The site on the ribonuclease VapC posed a mixed chemical problem: its helices presented greasy side chains close to charges of both signs, while the neighbouring loops offered backbone groups for hydrogen bonding. A binder had to cover the greasy surface without stranding polar groups.

Target sequence: MTSADSDPCLLDTSAAIAFVVGDHEHHSRTVEALRDRERGLSGHAAFETFSVLTRLPTPARLTPKTAARILATNFPHTRFLTAEGAAALLGSMAARGLAGGAVYNALVGAVALEHQLPLVTRDLRALGTYRRLGVSVELLS

Starting binder, an 88-residue minibinder: DESDLSDLFDFLFSFKSDEDEDEDDGDHGRKRRRFRIIFIIFLIIFENFLEQIKNAKNPEERLERLEDFRIFARKYLKRMLKIYLELQ

The predicted pose of the binder on its target:
């Protein structure tokens, strides 16, 4: 049957880090939750995850080459906004009351909306922004 | 303990040839697919450390990379063993 093996989702940075960093206290549980999903990173989250992986404290720090391989291997269905979607989001920020760091959460959530995919997160602080945008959110505890 | 590590290594050697079990929809198959993802992440990072050690610019950098590898390997191997034992 197709749905369980192809149940696609996008991840934000919090979920992605837990998925790929073996020392993360929730690593095993995050992999267990998502092992059978078609996984992709949600736009800006791909760049943020790459940045975080290359800045981890030693010995966990990855070279850029390794970070790229980890992301490509584990998140082959990464999605991005169209130029039109990005412009529309930017133009709507004031009306939506988005400011500061919440802007990056909105950028991540907008990708999930545009592609009509659920967004997997571990970040309770981002939840408010995702829900305000109408994102279908899956919170991992 | 030493026999558990030996069993893990035997499992890892056989793991690449037993991909048919990855398609099992039962509890064993689900646990095996989780282990496979974690193992592949480990292999990529393991190769990263080996490459950094090989390409170290001077002896001091080489020693730092070896220490990084030792810490990574010890922690990750313990985690792999735990998950392997849960799979059994």
């Amino acid at each position: 049957m197709t749905s369980a093996d192809s149940d696609p989702c996008l991840l934000d940075t919090s979920a992605a880090i837990a998925f790929v960093v073996g020392d993360h206290e929730h690593h095993s549980r995050t992999v267990e939750a998502l092992r059978d999903r078609e996984r992709g990173l949600s736009g800006h989250a791909a760049f943020e995850t790459f940045s975080v992986l290359t800045r981890l404290p030693t010995p966990a720090r990855l070279t850029p080459k390794t970070a790229a391989r980890i992301l490509a291997t584990n998140f082959p269905h990464t999605r991005f906004l169209t130029a039109e979607g990005a412009a529309a989001l930017l133009g709507s920020m004031a009306a939506r009351g988005l400011a500061g760091g919440a802007v990056y959460n909105a950028l991540v959530g907008a990708v999930a909306l545009e592609h009509q995919l659920p967004l997997v997160t571990r970040d309770l602080r981002a939840l408010g922004t995702y829900r305000r945008l109408g994102v279908s959110v899956e919170l991992l505890s | 303990d030493e026999s558990d590590l030996s069993d893990l290594f035997d499992f890892l050697f056989s793991f690449k040839s037993d991909e048919d079990e990855d398609e099992d929809d039962g509890d064993h198959g689900r646990k095996r697919r989780r282990f496979r993802i974690i193992f592949i992440i480990f292999l990529i990072i393991f190769e990263n450390f080996l490459e950094q050690i090989k390409n170290a610019k001077n002896p001091e950098e080489r020693l730092e990379r070896l220490e990084d590898f030792r810490i990574f390997a010890r922690k990750y191997l313990k985690r792999m063993l735990k998950i392997y034992l849960e799979l059994q």

All structures and binding outcomes here were predicted by computer, and none was measured. Each variant was built on the best design so far and compared with it.

## Variant 1

Arg33His and Ile37Met altered the binder's second helix. Arg33 had paired with target Asp36, and Ile37 had rested on target Phe19, Val31 and Arg35. The binder was now predicted to bind far less readily. No reliable pose emerged; losing a salt bridge and reshaping a hydrophobic contact could both have contributed.

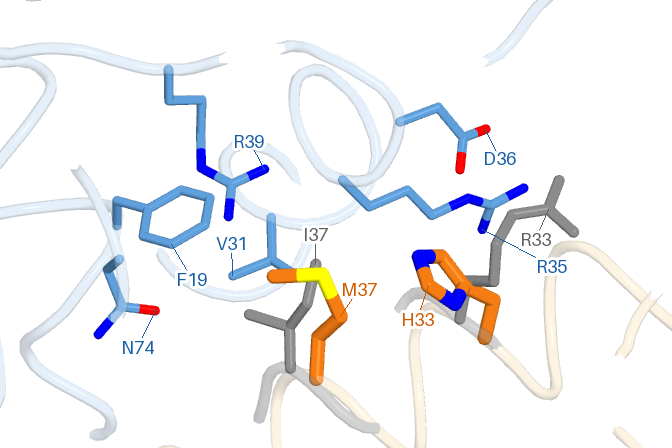
Arg33His and Ile37Met near Phe19, Val31, Arg35 and Asp36, with old side chains gray, new ones orange and target residues blue. Each close-up shows one of several predicted models, with close polar atoms joined by dashes; the discussion ignores those that don't recur across predictions.

## Variant 2

Arg33Phe and Arg34Leu replaced the residues salt-bridged to target Asp36 and Glu32, respectively. Predicted affinity stood far below that of the starting design. The pose was uncertain, but hydrophobic side chains plausibly suited this charged patch poorly.

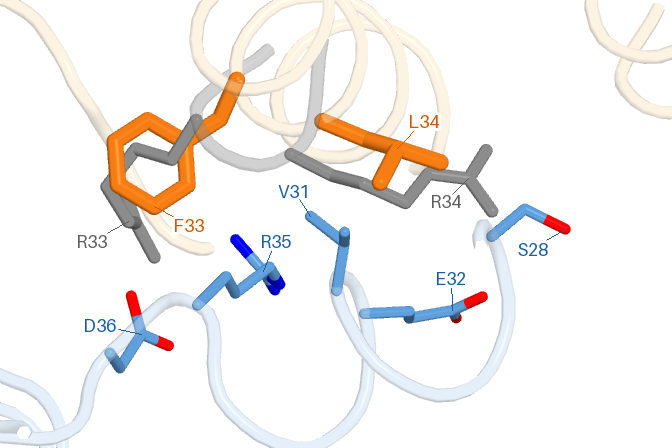
Arg33Phe and Arg34Leu beside target Glu32, Arg35 and Asp36.

## Variant 3

Ile40Val changed a residue that grazed target Thr73, and Gln52Phe one that leaned on target Thr63. This binder was expected to bind much less tightly. With no dependable pose, the cause stayed unclear.

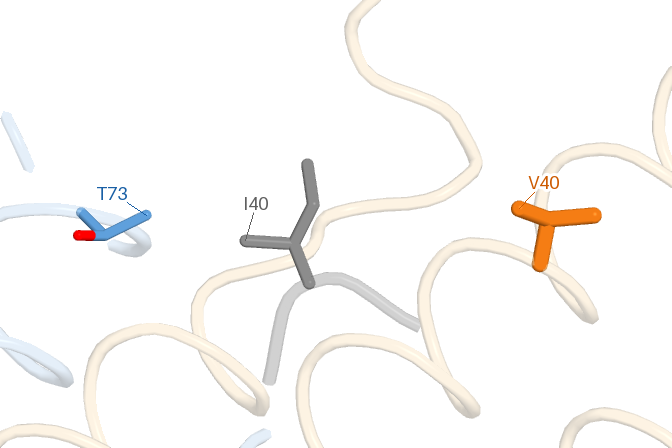
Ile40Val near target Thr73, with the variant laid onto the earlier design's pose.

## Variant 4

Glu47Asp shortened the partner of target Arg69, while Ile71Val trimmed a third-helix residue touching target Pro59. The prediction was that binding stayed about the same. Asp47 kept the salt bridge and Val71 lost steady contact, suggesting some tolerance at both positions. Neither was kept.

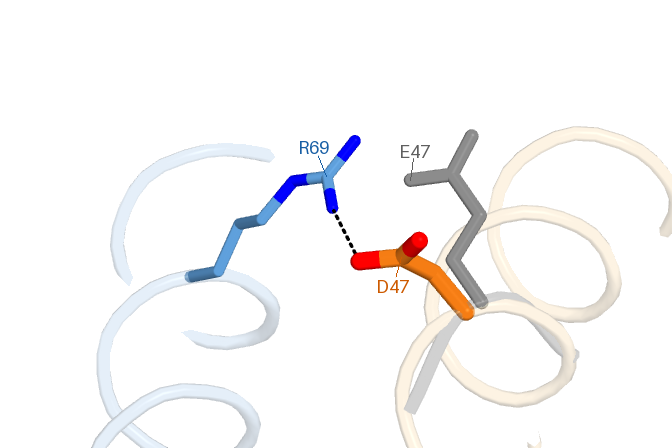
Glu47Asp beside target Arg69.

## Variant 5

Ile38Val and Ile41Phe came together. Ile38 had touched target His27 and Val31; Ile41 had sat among target Phe19, Val20, Ile70 and Asn74. The modelled binder engaged the target far less tightly than the starting design. It had no trustworthy pose, though an aromatic ring may have crowded that hydrophobic patch.

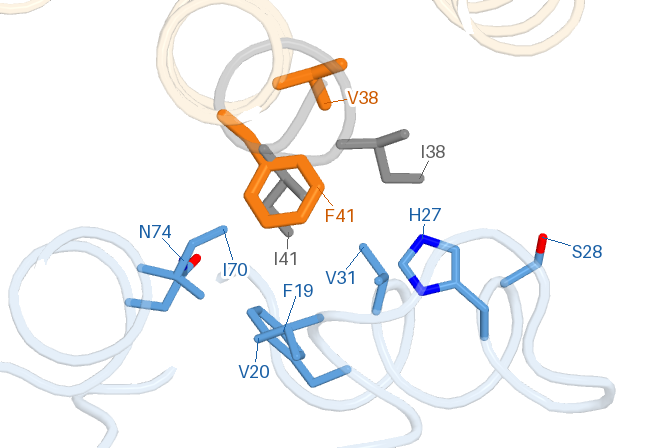
Ile38Val and Ile41Phe among target Phe19, Val20, His27, Val31 and Ile70.

## Variant 6

Arg30Glu accompanied Ile71Val. Arg30 had lain against target Arg35, hydrogen-bonding to its backbone despite their like charges, and Ile71 had touched target Pro59. The binder was predicted to bind less readily, and its placement was uncertain. Since Val71 had been tolerated in variant 4, Glu30 was the likelier cause.

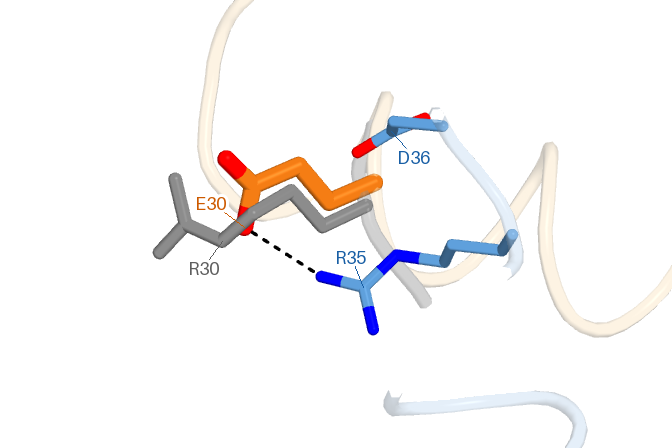
Arg30Glu near target Arg35 and Asp36.

## Variant 7

Glu51Trp enlarged a residue with no steady target contact, and Asp68Ala shortened one resting on target Pro59. Computed affinity fell far below that of the starting design. No convincing pose was available to explain why.

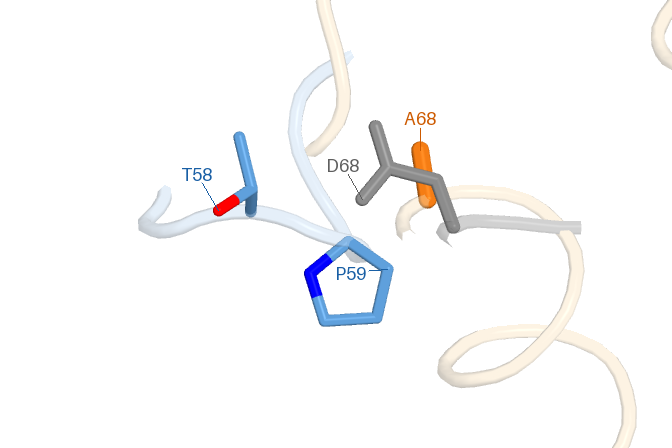
Asp68Ala near target Thr58 and Pro59, with the variant laid onto the earlier design's pose.

## Variant 8

Arg34Glu reversed a charge that had paired with target Glu32 and touched Val31, while Phe72Met replaced a residue without steady contact. This binder was expected to bind more tightly, and both substitutions were carried forward.

Glu34 formed a salt bridge with target Arg35, and Met72 settled against target Pro59 and Ala60. Binder Tyr76 gained hydrogen bonds to the backbone of target Val20 and Gly22, although Arg30 lost its backbone bond. Better charge balance around Arg35 and closer loop packing may both have helped.

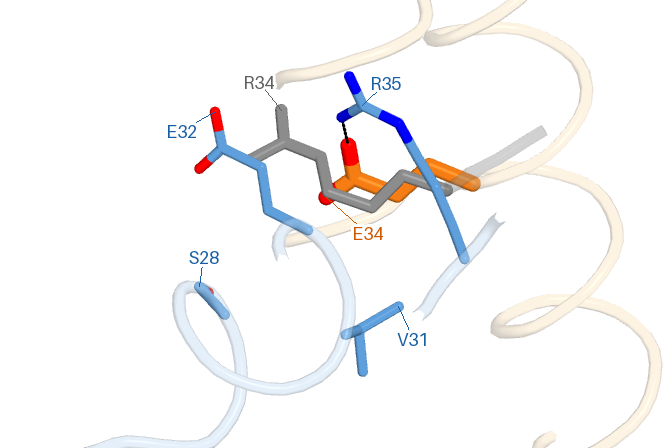
Arg34Glu beside target Val31, Glu32 and Arg35.

## Variant 9

Glu23Ala changed a first-helix residue lacking steady target contact, and Ile71Pro replaced a contact with target Pro59. The pair was predicted to weaken binding greatly. No reliable pose resulted, perhaps because proline, which cannot donate a backbone hydrogen bond, disturbed the third helix.

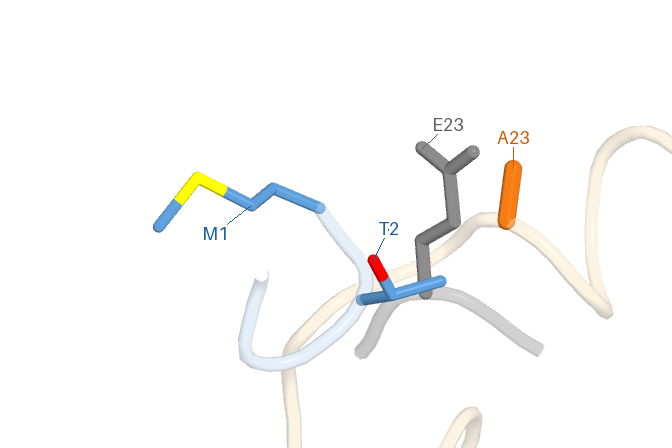
Glu23Ala with target Met1 and Thr2.

## Variant 10

Arg30Val and Met72Arg replaced side chains lying on target Arg35 and on target Pro59 and Ala60, respectively. The modelled binder engaged the target far less tightly than the best design so far. Its pose was unresolved, but a charge probably suited the nonpolar loop residues poorly.

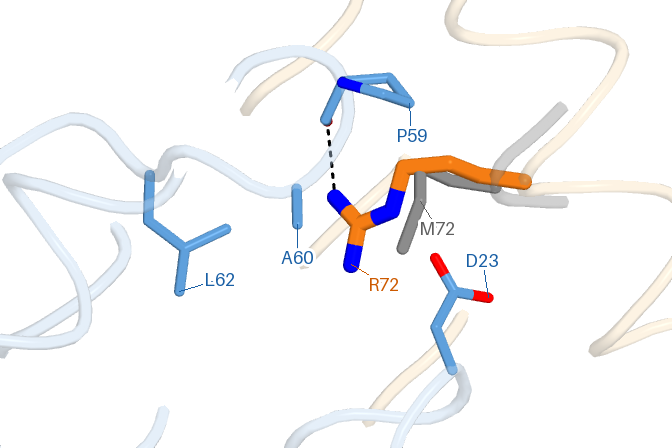
Met72Arg near target Asp23, Pro59, Ala60 and Leu62.

## Variant 11

Met72Phe restored the original ring where methionine had covered target Pro59 and Ala60, and Lys75Leu changed a contact with target Asp23. The binder was predicted to bind less readily. Phe72 reached only Ala60, Leu75 still touched Asp23, and binder Gln52 left target Thr63. Flexible methionine may have fitted the loop better, though leucine beside a carboxylate was also suspect.

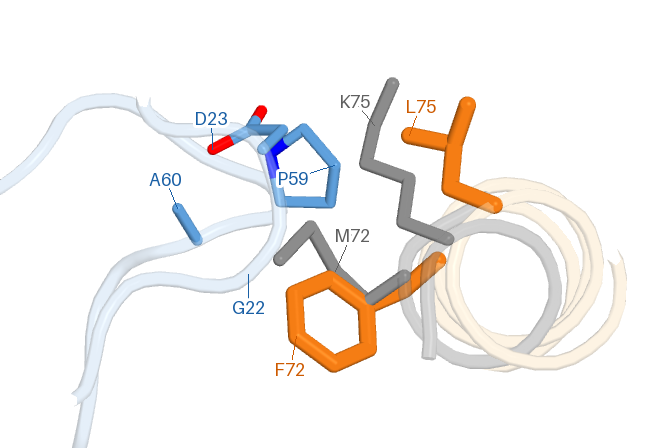
Met72Phe and Lys75Leu near target Gly22, Asp23, Pro59 and Ala60.

## Variant 12

Glu34Pro removed the salt bridge to target Arg35, and Ile37Leu altered the contact with target Phe19, Val31 and Arg35. Predicted affinity stood far below that of the best design so far. There was no credible pose; a proline within the main binding helix was one plausible cause.

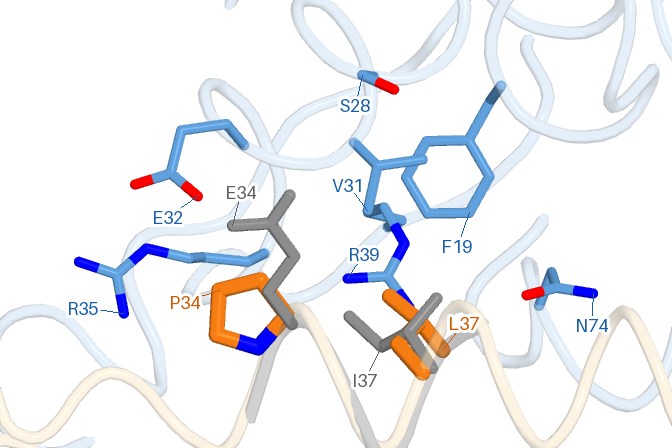
Glu34Pro and Ile37Leu near target Phe19, Val31, Glu32 and Arg35.

## Variant 13

Leu12Met changed a first-helix residue with no steady target contact, and Lys75Thr shortened the one on target Asp23. This binder was expected to bind more tightly, and both substitutions were retained.

Met12 still made no steady contact. Thr75 touched target Gly22 as well as Asp23, and binder Arg79 gained a hydrogen bond to the backbone of target His24. A compact polar residue may have let the loop approach, although an indirect effect of Met12 remained possible.

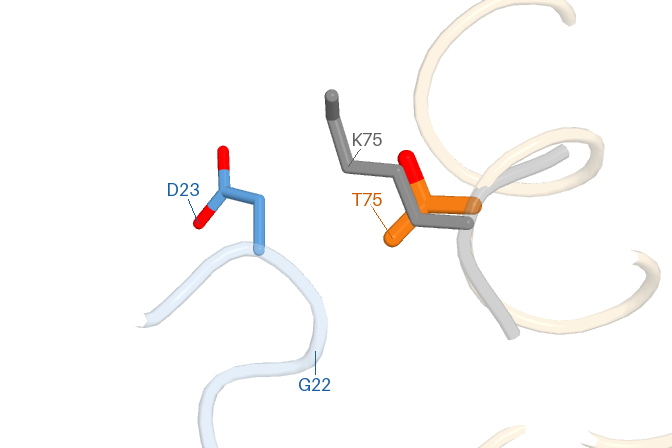
Lys75Thr beside target Gly22 and Asp23.

## Variant 14

Ile41Leu altered a residue then touching target Ile70 and Asn74, while Met72Ala truncated the one on target Pro59 and Ala60. The prediction was weaker binding. Leu41 traded Asn74 for Val20, Ala72 had no steady contact, and binder Arg79 lost its bonds to the backbone of target Gly22 and His24. A looser third helix apparently outweighed new packing by binder Ile38 and Asn48.

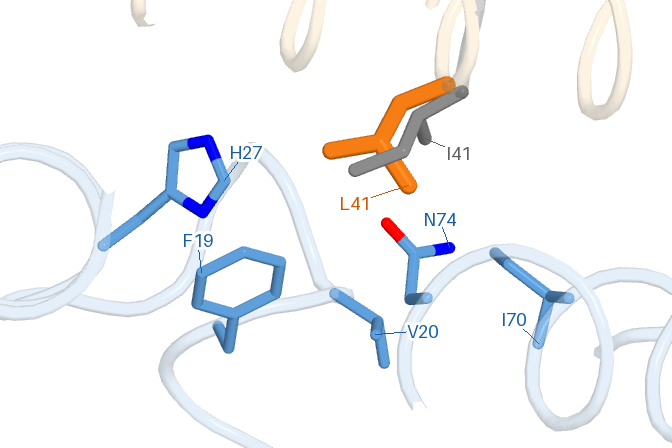
Ile41Leu among target Val20, Ile70 and Asn74.

## Variant 15

Arg30Glu and Ile37Leu were combined; both old residues had touched target Arg35, and Ile37 also Phe19 and Val31. The modelled binder engaged the target far less tightly than the best design so far. Glu30 paired with Arg35 but lay near the like charge of target Asp36, while Leu37 lost Phe19 and Val31. The added salt bridge apparently could not offset repulsion and lost hydrophobic packing.

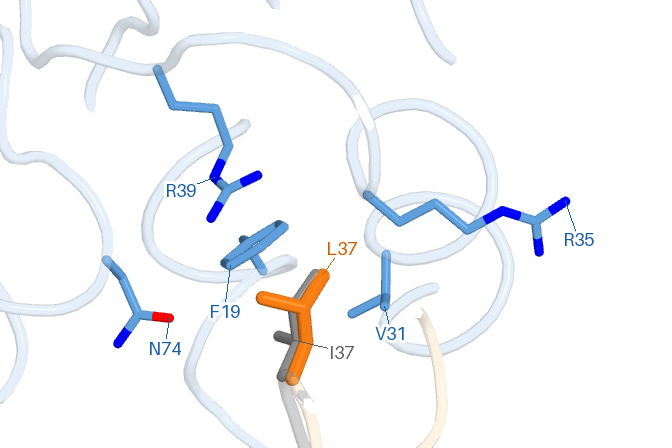
Ile37Leu near target Phe19, Val31 and Arg35.

## Variant 16

Ile40Asn replaced the residue grazing target Thr73, and Asn48Gln lengthened one hydrogen-bonded to target Thr63 and Thr66. The binder was predicted to bind more readily, and both substitutions were kept.

Asn40 made no steady contact. Gln48 bonded to Thr66 and to the backbone of target Arg61 and Thr63, while lying against Leu62. Its extra methylene plausibly brought the amide within reach of the loop, though the two substitutions were never separated.

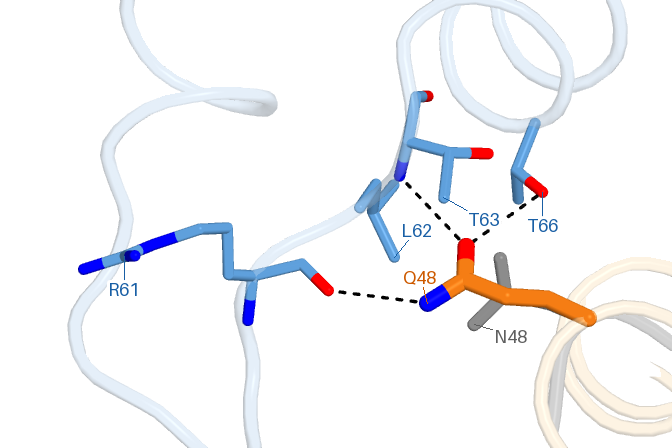
Asn48Gln among target Arg61, Leu62, Thr63 and Thr66.

## What the target wanted

Variant 16 was the best overall, with a confidently modelled interface and far stronger predicted binding than the start. It carried Leu12Met, Arg34Glu, Ile40Asn, Asn48Gln, Phe72Met and Lys75Thr.

Final sequence: DESDLSDLFDFMFSFKSDEDEDEDDGDHGRKRREFRIIFNIFLIIFEQFLEQIKNAKNPEERLERLEDFRIMARTYLKRMLKIYLELQ

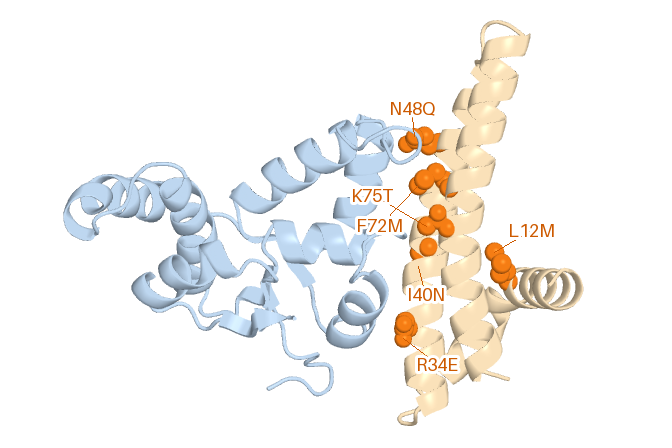
The whole final complex, with the target pale blue, the binder pale orange and side chains differing from the start as orange spheres.

The predictions favored isoleucines at binder positions 37, 41, 44 and 45, covering target Phe19, Val31, Leu62 and Ile70. Around them, binder Arg33, Glu34 and an acid at 47 met target Asp36, Arg35 and Arg69, respectively. The target's loops suited a long amide at binder position 48, flexible methionine at 72, compact threonine at 75, and Tyr76 and Arg79 as backbone hydrogen-bond donors.

The predictions disfavored variants with helical prolines, hydrophobic replacements for the charges at 33 and 34, a charged or tiny residue at 72, or any tested replacement of Arg30, Ile37 or Ile41. Because substitutions always came in pairs, each single-position preference remained an inference.